# Reading a ferredoxin minibinder through its mutants

Our target was a bacterial ferredoxin: MALKVKVDRELCIGAASCVAVAPNTFELDSEGKAVVKKKDGSVEPTSNFVAYTDINDTEENILNSAKSCPVNAIIIVEVDDAGNEIRQVWPS

The starting minibinder was: PQSLVEILNEIFDLYMDNAGALDDVEDELEDLIDEAVEEHASDDEDDDRELRRAVEAFAFLVYVVIKAGGSERLKRRAARGNIRYLKRRWQ

Computed backbone of the complex, before any changes:
Amino acid sequence: MALKVKVDRELCIGAASCVAVAPNTFELDSEGKAVVKKKDGSVEPTSNFVAYTDINDTEENILNSAKSCPVNAIIIVEVDDAGNEIRQVWPS
Amino acid sequence: PQSLVEILNEIFDLYMDNAGALDDVEDELEDLIDEAVEEHASDDEDDDRELRRAVEAFAFLVYVVIKAGGSERLKRRAARGNIRYLKRRWQ
């Protein structure tokens, strides 16, 4: 089972809930919007999905961070071996 | 009637005052969430559901950051950002 997460930049209001809950997964960029931090030290600067295997955090922390977002800007999906979305884990 | 900001601050204080036993205040928390929706709900059921979800997300944020044991300054900063959003949207 493979998971990916993204921040929908148009929905993100910069409330920083996700950074407070999962600081290993999220930081605020220069526009005050959340971006996903990768293991290699880079960030995903757009609304593209990042695989959990590229993130140095737990599944529990990432899910809790998404639940804490007041506008549901954090989207979590399960993907198959080809990388195709099977289902949306959050929002549920 | 209490403002939405006053209710959100009460939720924050409820959890902070009970940090050693967060699960003991679930009934009181539910009452505050219900009050927020009842006092600030619109005639639009989708908007009312969105308000409840946003207040629940706020309460969950406070619960999780207290359990994580971070600094009070960081907890207050996260809370202020969320309170500002909810005020702008529904108050």
């Amino acid at each position: 089972m493979a998971l990916k997460v993204k921040v929908d930049r148009e929905l993100c209001i910069g409330a920083a809930s996700c950074v407070a809950v999962a600081p290993n997964t999220f930081e605020l960029d220069s526009e005050g919007k959340a971006v996903v931090k990768k293991k290699d030290g880079s960030v995903e600067p757009t609304s593209n999905f990042v695989a959990y295997t590229d993130i140095n955090d737990t599944e529990e922390n990432i899910l809790n961070s998404a639940k804490s977002c007041p506008v549901n800007a954090i989207i979590i999906v399960e993907v198959d071996d080809a990388g195709n979305e099977i289902r949306q884990v959050w929002p549920s | 009637p209490q403002s939405l900001v006053e209710i959100l601050n009460e939720i924050f204080d409820l959890y902070m005052d009970n940090a050693g036993a967060l699960d003991d205040v679930e009934d009181e928390l539910e009452d505050l969430i219900d009050e927020a929706v009842e006092e600030h709900a619109s005639d639009d059921e989708d908007d009312d559901r969105e308000l409840r979800r946003a207040v629940e997300a706020f309460a969950f944020l406070v619960y999780v950051v207290i359990k994580a044991g971070g600094s009070e300054r960081l907890k207050r900063r996260a809370a202020r950002g969320n309170i500002r959003y909810l005020k702008r949207r529904w108050q």

Every structure and outcome here was computed, so each verdict reflects a prediction about the interface and not a measurement.

## 1. R53S/F60Q

We began with R53S/F60Q, and predicted affinity fell sharply against the starting design, our initial reference. On binder helix 3, Phe60 had rested against target Asn64, Lys67 and Ser68, while Arg53 had only grazed target Asn72. The mutant could not be placed reliably, leaving no new contacts to read. Trading a broad aromatic ring for a flexible amide was the likelier cause, although the mutations were not separated.

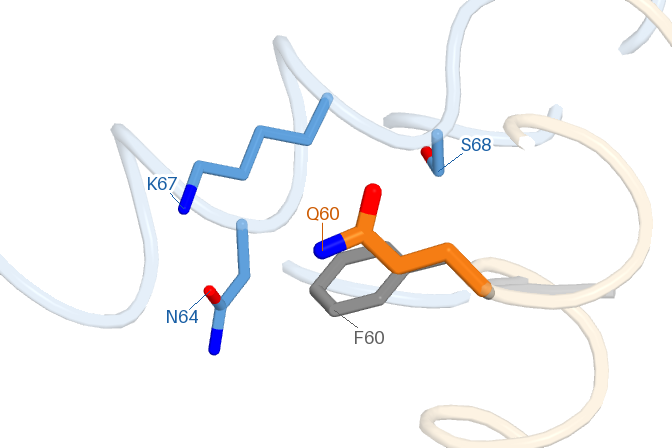
F60Q is laid onto the reference pose beside target Asn64, Lys67 and Ser68, with the old side chain gray, the new one orange and target residues blue. These views use one predicted model apiece and draw its polar contacts as dashes; the text counts only contacts that most of the models share.

## 2. A78L/Y85R

A78L/Y85R brought a large predicted loss. Both positions lay on binder helix 4, where Tyr85 had covered target Ile13, Pro70 and Val71, and Ala78 had brushed target Ala15 and Ala20. No dependable binding mode emerged. Notice how nonpolar the tyrosine's partners were: a charged arginine probably suited them poorly, though the larger leucine may also have crowded the interface.

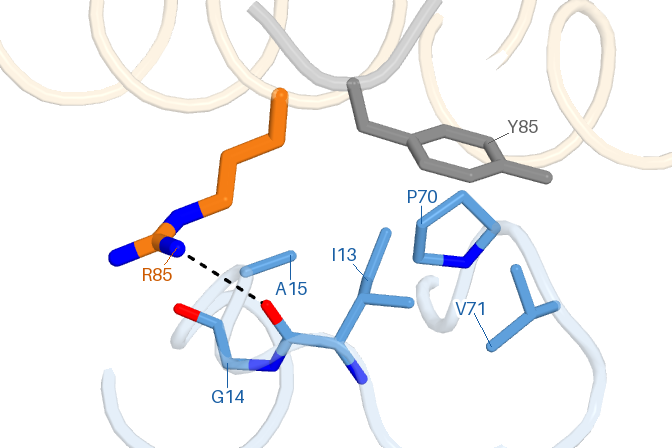
Y85R is shown with target Ile13, Gly14, Ala15, Pro70 and Val71.

## 3. F60D/N82W

With F60D/N82W, the modelled interaction became much weaker. In the reference, Asn82 on binder helix 4 had hydrogen-bonded to target Ser17, and binder Phe60 had lain along the target helix bearing Ser68. The mutant's placement was uncertain. Either change could have been responsible, since one put a bulky ring at a small polar contact and the other replaced a packing surface with a short, charged group.

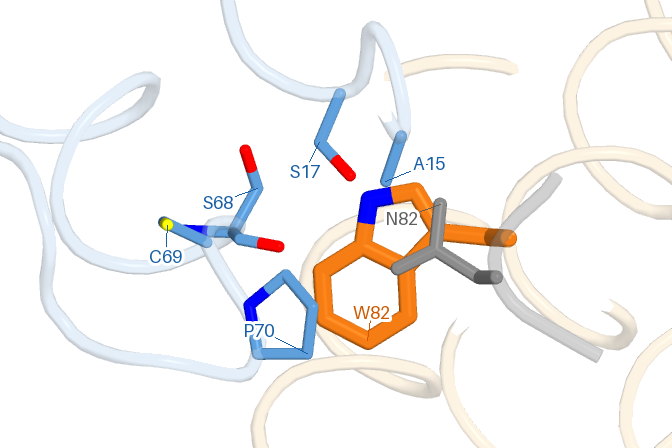
N82W is overlaid on the reference pose near target Ala15, Ser17, Ser68, Cys69 and Pro70.

## 4. S42D/F60Y

The S42D/F60Y mutant was a far poorer predicted binder. Ser42 sat in a binder loop with no lasting target contact, so suspicion fell on binder Phe60. Tyrosine added only a hydroxyl, but perhaps there was no room or hydrogen-bond partner for it where the ring met target Asn64, Lys67 and Ser68. Without a trustworthy mutant complex, that remained an inference, and an effect of the loop could not be excluded.

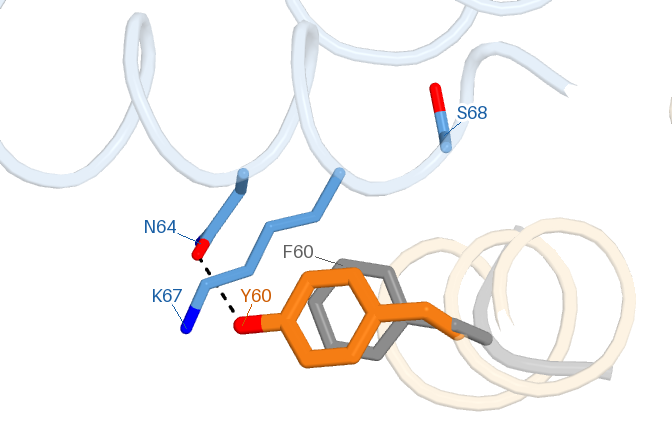
F60Y appears beside target Asn64, Lys67 and Ser68.

## 5. A57D/V64S

Next came A57D/V64S, which was predicted to diminish binding greatly. Along binder helix 3, Ala57 had nestled against target Ser68, and Val64 against target Val21. The mutant found no convincing position on the target. Aspartate may have pushed a charge into a tight space, while serine would have given up a hydrophobic contact between two valines.

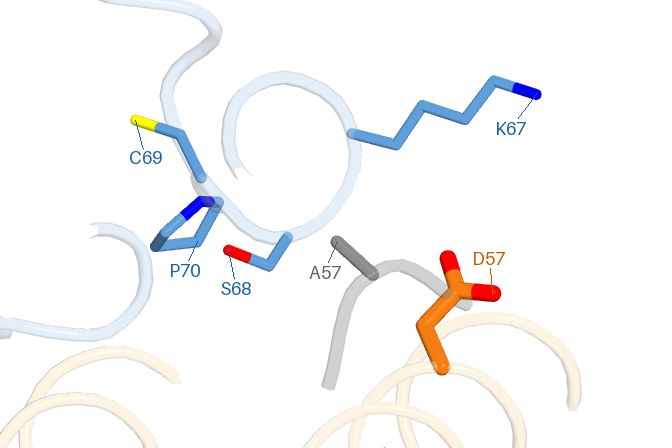
A57D is drawn with target Lys67, Ser68, Cys69 and Pro70.

## 6. A54F/N82L

For A54F/N82L, predicted affinity dropped steeply. Ala54, on binder helix 3, had just reached target Pro70, and binder Asn82 had supplied the hydrogen bond to target Ser17. The new arrangement was too uncertain to interpret. Leucine, though close to asparagine in size, had no side-chain group to make that bond, and phenylalanine may have been too large beside the proline.

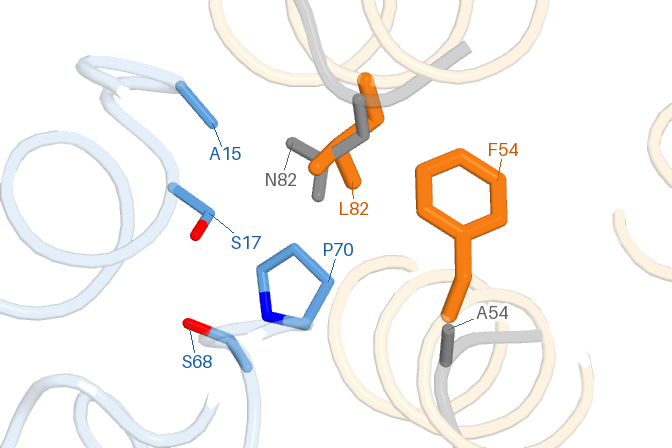
N82L and A54F are shown with target Ala15, Ser17, Ser68 and Pro70.

## 7. L29V/N82E

L29V/N82E gave a predicted gain and became the reference. Binder Glu82 kept the hydrogen bond to target Ser17 and added packing against that serine and target Pro70, which binder Ala57 now also met. Position 29, on binder helix 2, had no steady contact before or after. The longer polar side chain plausibly helped by filling space while preserving the bond, but we could not assign it the credit apart from L29V.

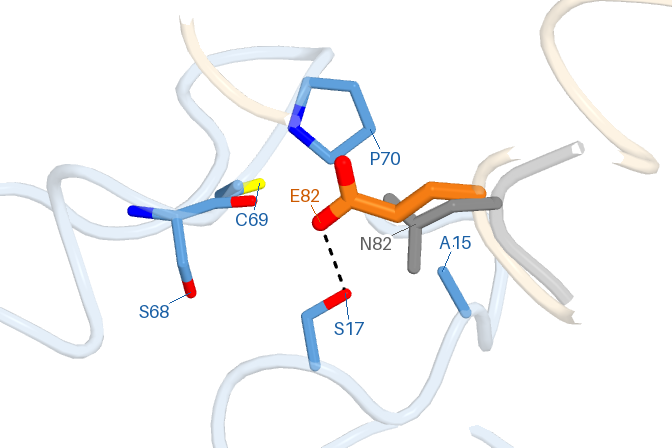
N82E appears among target Ala15, Ser17, Ser68, Cys69 and Pro70.

## 8. A57F/E82L

Against this new reference, A57F/E82L made the modelled interaction far weaker. Binder Ala57 had fitted against target Ser68 and Pro70, and binder Glu82 had bonded to target Ser17. No reliable complex was predicted. Leucine again removed the polar group at position 82, and a phenyl ring probably needed more space than the alanine's methyl group had occupied.

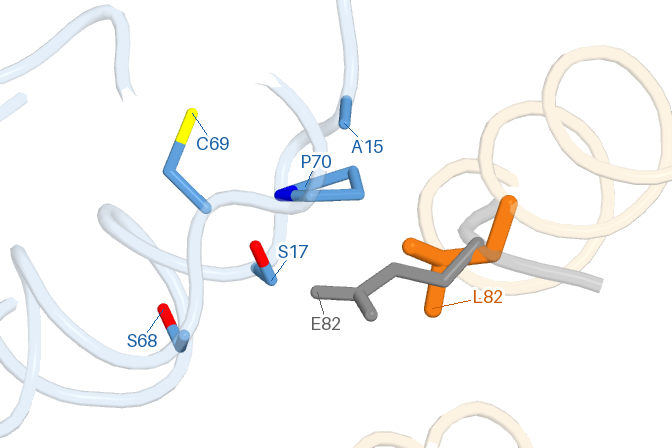
E82L is drawn beside target Ala15, Ser17, Ser68, Cys69 and Pro70.

## 9. A54D/F60L

A54D/F60L produced a heavy predicted loss. The mutant's orientation was unresolved, so we had only the old contacts to go on. Leucine kept binder position 60 hydrophobic, but may not have spanned target Asn64, Lys67 and Ser68 as the flat ring had. Aspartate at binder position 54, meanwhile, would have brought a charge close to the nonpolar ring of target Pro70.

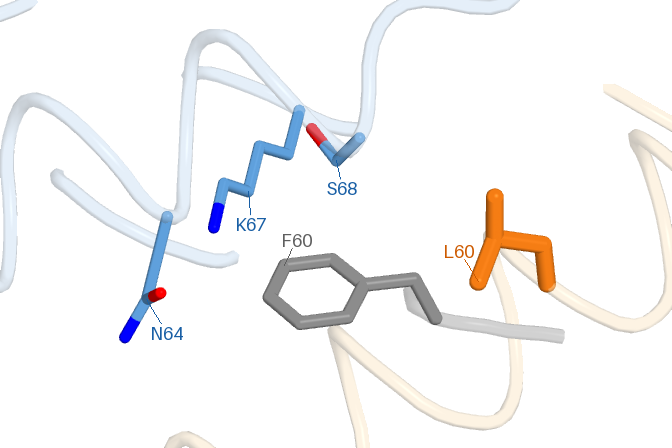
F60L is shown against target Asn64, Lys67 and Ser68.

## 10. F60Y/Y85F

F60Y/Y85F exchanged two aromatic residues, and predicted affinity fell a long way. Think of it as moving a hydroxyl from the binder ring that had covered target Ile13, Pro70 and Val71 to the one beside target Asn64, Lys67 and Ser68. No credible placement survived. Both mutants carrying Tyr60 had now fared badly, suggesting a preference for phenylalanine there, while the effect of Y85F alone stayed unknown.

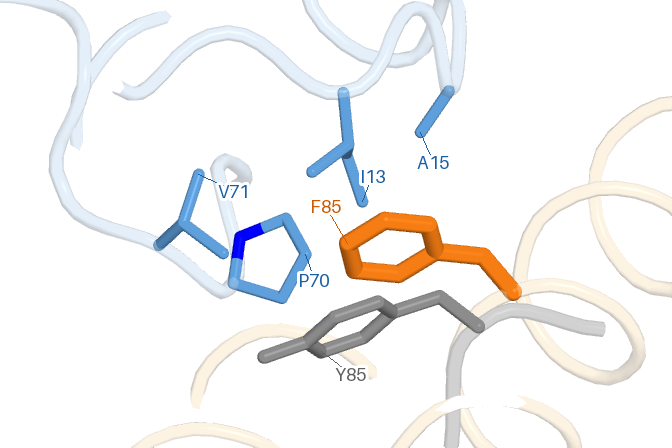
Y85F is superimposed on the reference pose with target Ile13, Ala15, Pro70 and Val71.

## 11. A57L

The single mutation A57L made a much poorer predicted binder. Here we could attribute the result to one position. Binder Ala57 had sat snugly against target Ser68 and Pro70, and with leucine the binder no longer had a well-defined position. Because both side chains were nonpolar, excess size was the natural explanation.

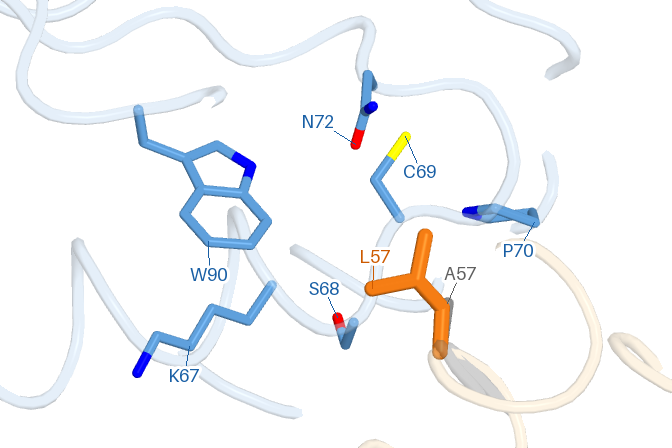
A57L is laid onto the reference pose near target Lys67, Ser68, Cys69, Pro70, Asn72 and Trp90.

## 12. K75L

The single mutation K75L was predicted to boost binding greatly, and it was carried into the reference. Lys75, on binder helix 4, had made no persistent target contact, and leucine itself only skimmed target Ala20.

The larger changes came around it. Relative to the previous reference, binder Val65 gained packing against target Ala20 and Val21, and binder Leu74 against target Ala20, although binder Glu82 lost its packing on target Ser17. Replacing a charge with a hydrophobic group may have helped helices 3 and 4 settle over this nonpolar patch.

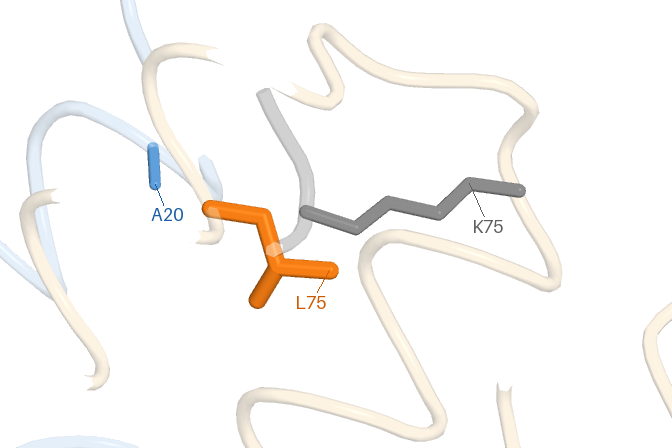
K75L is shown with target Ala20.

## 13. A57W/A78M

With A57W/A78M, predicted affinity plunged. In the reference, binder Ala57 had lain against target Ser68 and Pro70, and binder Ala78 had by now come to rest on target Ser17. The mutant gave no interpretable interface. Tryptophan probably overfilled a site that had not accepted leucine, and methionine may have added crowding of its own.

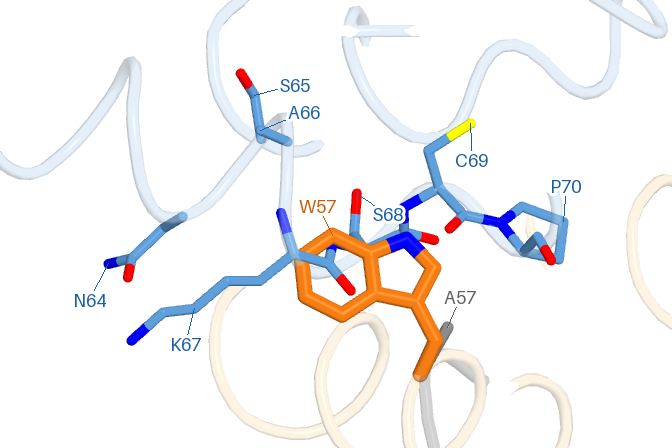
A57W is overlaid on the reference pose alongside the target stretch from Asn64 to Pro70.

## 14. A57S/A78L

A57S/A78L led to a large predicted loss, and this time we could inspect the new contacts. Binder Ser57 still met target Ser68 and hydrogen-bonded to the backbone of target Lys67 and Cys69, but no longer packed against Pro70. Binder Leu78 leaned on target Ala16, where alanine had touched Ser17.

Elsewhere, binder Val65 lost its packing with target Ala20 and Val21, as did binder Leu74 with Ala20. Perhaps leucine wedged that patch apart, or serine shifted helix 3. Either way, new hydrogen bonds did not guarantee a better prediction.

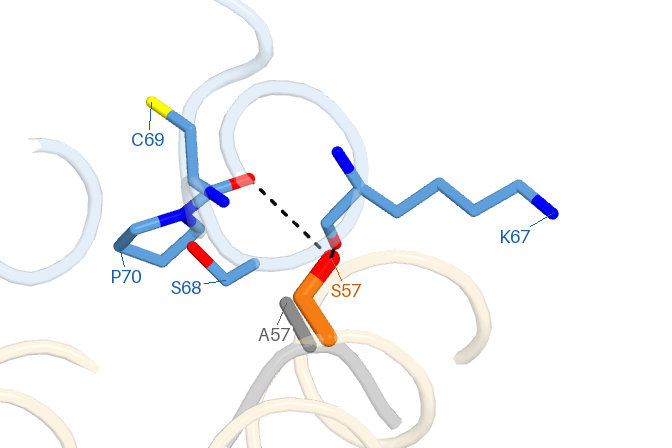
A57S appears with target Lys67, Ser68, Cys69 and Pro70.

## 15. D48K/E82N

With D48K/E82N, the modelled interaction grew stronger, and this mutant became the reference. Binder Asn82, like the glutamate, bonded to target Ser17 and packed against target Pro70. Position 48, on binder helix 3, made no steady contact in either form. Yet binder Arg53 gained hydrogen bonds to target Asn72 and the backbone of Cys69 and Pro70, while binder Ala57 and Ala78 lost their packing on target Pro70 and Ser17, respectively.

Recall that the opposite exchange at position 82 had also accompanied a predicted gain. Neither residue was therefore shown to be superior, and the charge reversal at position 48 may have mattered by repositioning the nearby arginine.

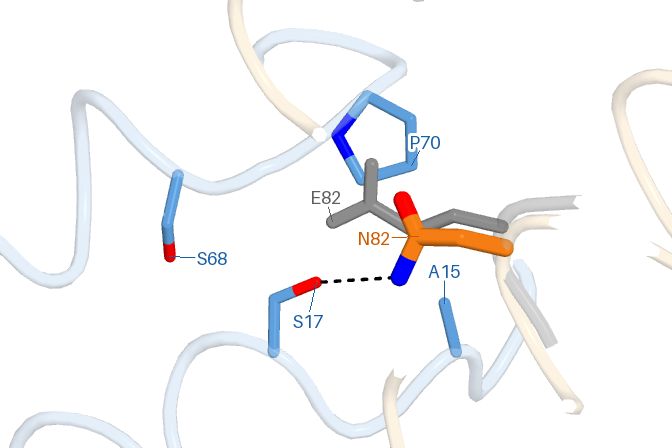
E82N is drawn with target Ala15, Ser17, Ser68 and Pro70.

## 16. R77K

R77K left predicted affinity essentially unchanged, so the reference kept its arginine. On binder helix 4, Arg77 had made glancing contact with target Gly14, Ala15, Ala16 and Leu28, and lysine still brushed Ala15 and Leu28. Preserving the charge at such a peripheral position probably disturbed little.

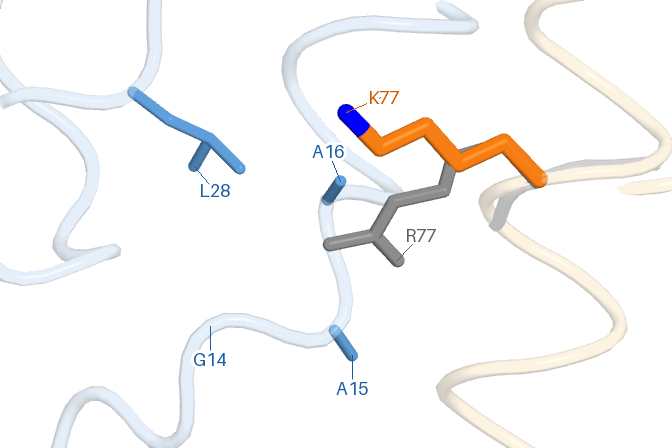
R77K is shown near target Gly14, Ala15, Ala16 and Leu28.

## What the target wanted from a binder

The best design came from mutant 15 and carried L29V/D48K/K75L, with position 82 back at asparagine. It was a far better predicted binder than the start, with a confidently modelled interface.

Its sequence was: PQSLVEILNEIFDLYMDNAGALDDVEDEVEDLIDEAVEEHASDDEDDKRELRRAVEAFAFLVYVVIKAGGSERLLRRAARGNIRYLKRRWQ

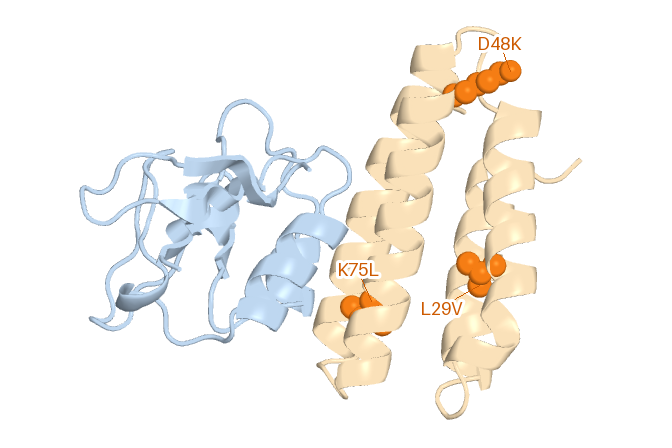
The whole final complex is shown with the target pale blue, the binder pale orange and the side chains that differ from the start as orange spheres.

The predictions favored an interface carried by binder helices 3 and 4. On helix 3, that meant a small alanine at 57 against target Ser68, phenylalanine at 60 across target Asn64, Lys67 and Ser68, and Arg53 bonding to the target loop around Pro70. On helix 4, it meant a hydrogen-bonding asparagine or glutamate at 82 for target Ser17, and tyrosine at 85 over target Ile13, Pro70 and Val71.

They also favored hydrophobic cover for target Ser17, Ala20 and Val21, supplied by binder Leu61, Val64, Val65 and Leu74. Leucine at 75, at the edge of that patch, gave the only predicted gain traceable to a single mutation.

The clearest thing to avoid was bulk at binder position 57. With less certainty, because those mutations came in pairs, the predictions also argued against replacing Phe60, enlarging Ala54 or Ala78, putting leucine or tryptophan at 82, and bringing polar or charged groups into the nonpolar contacts.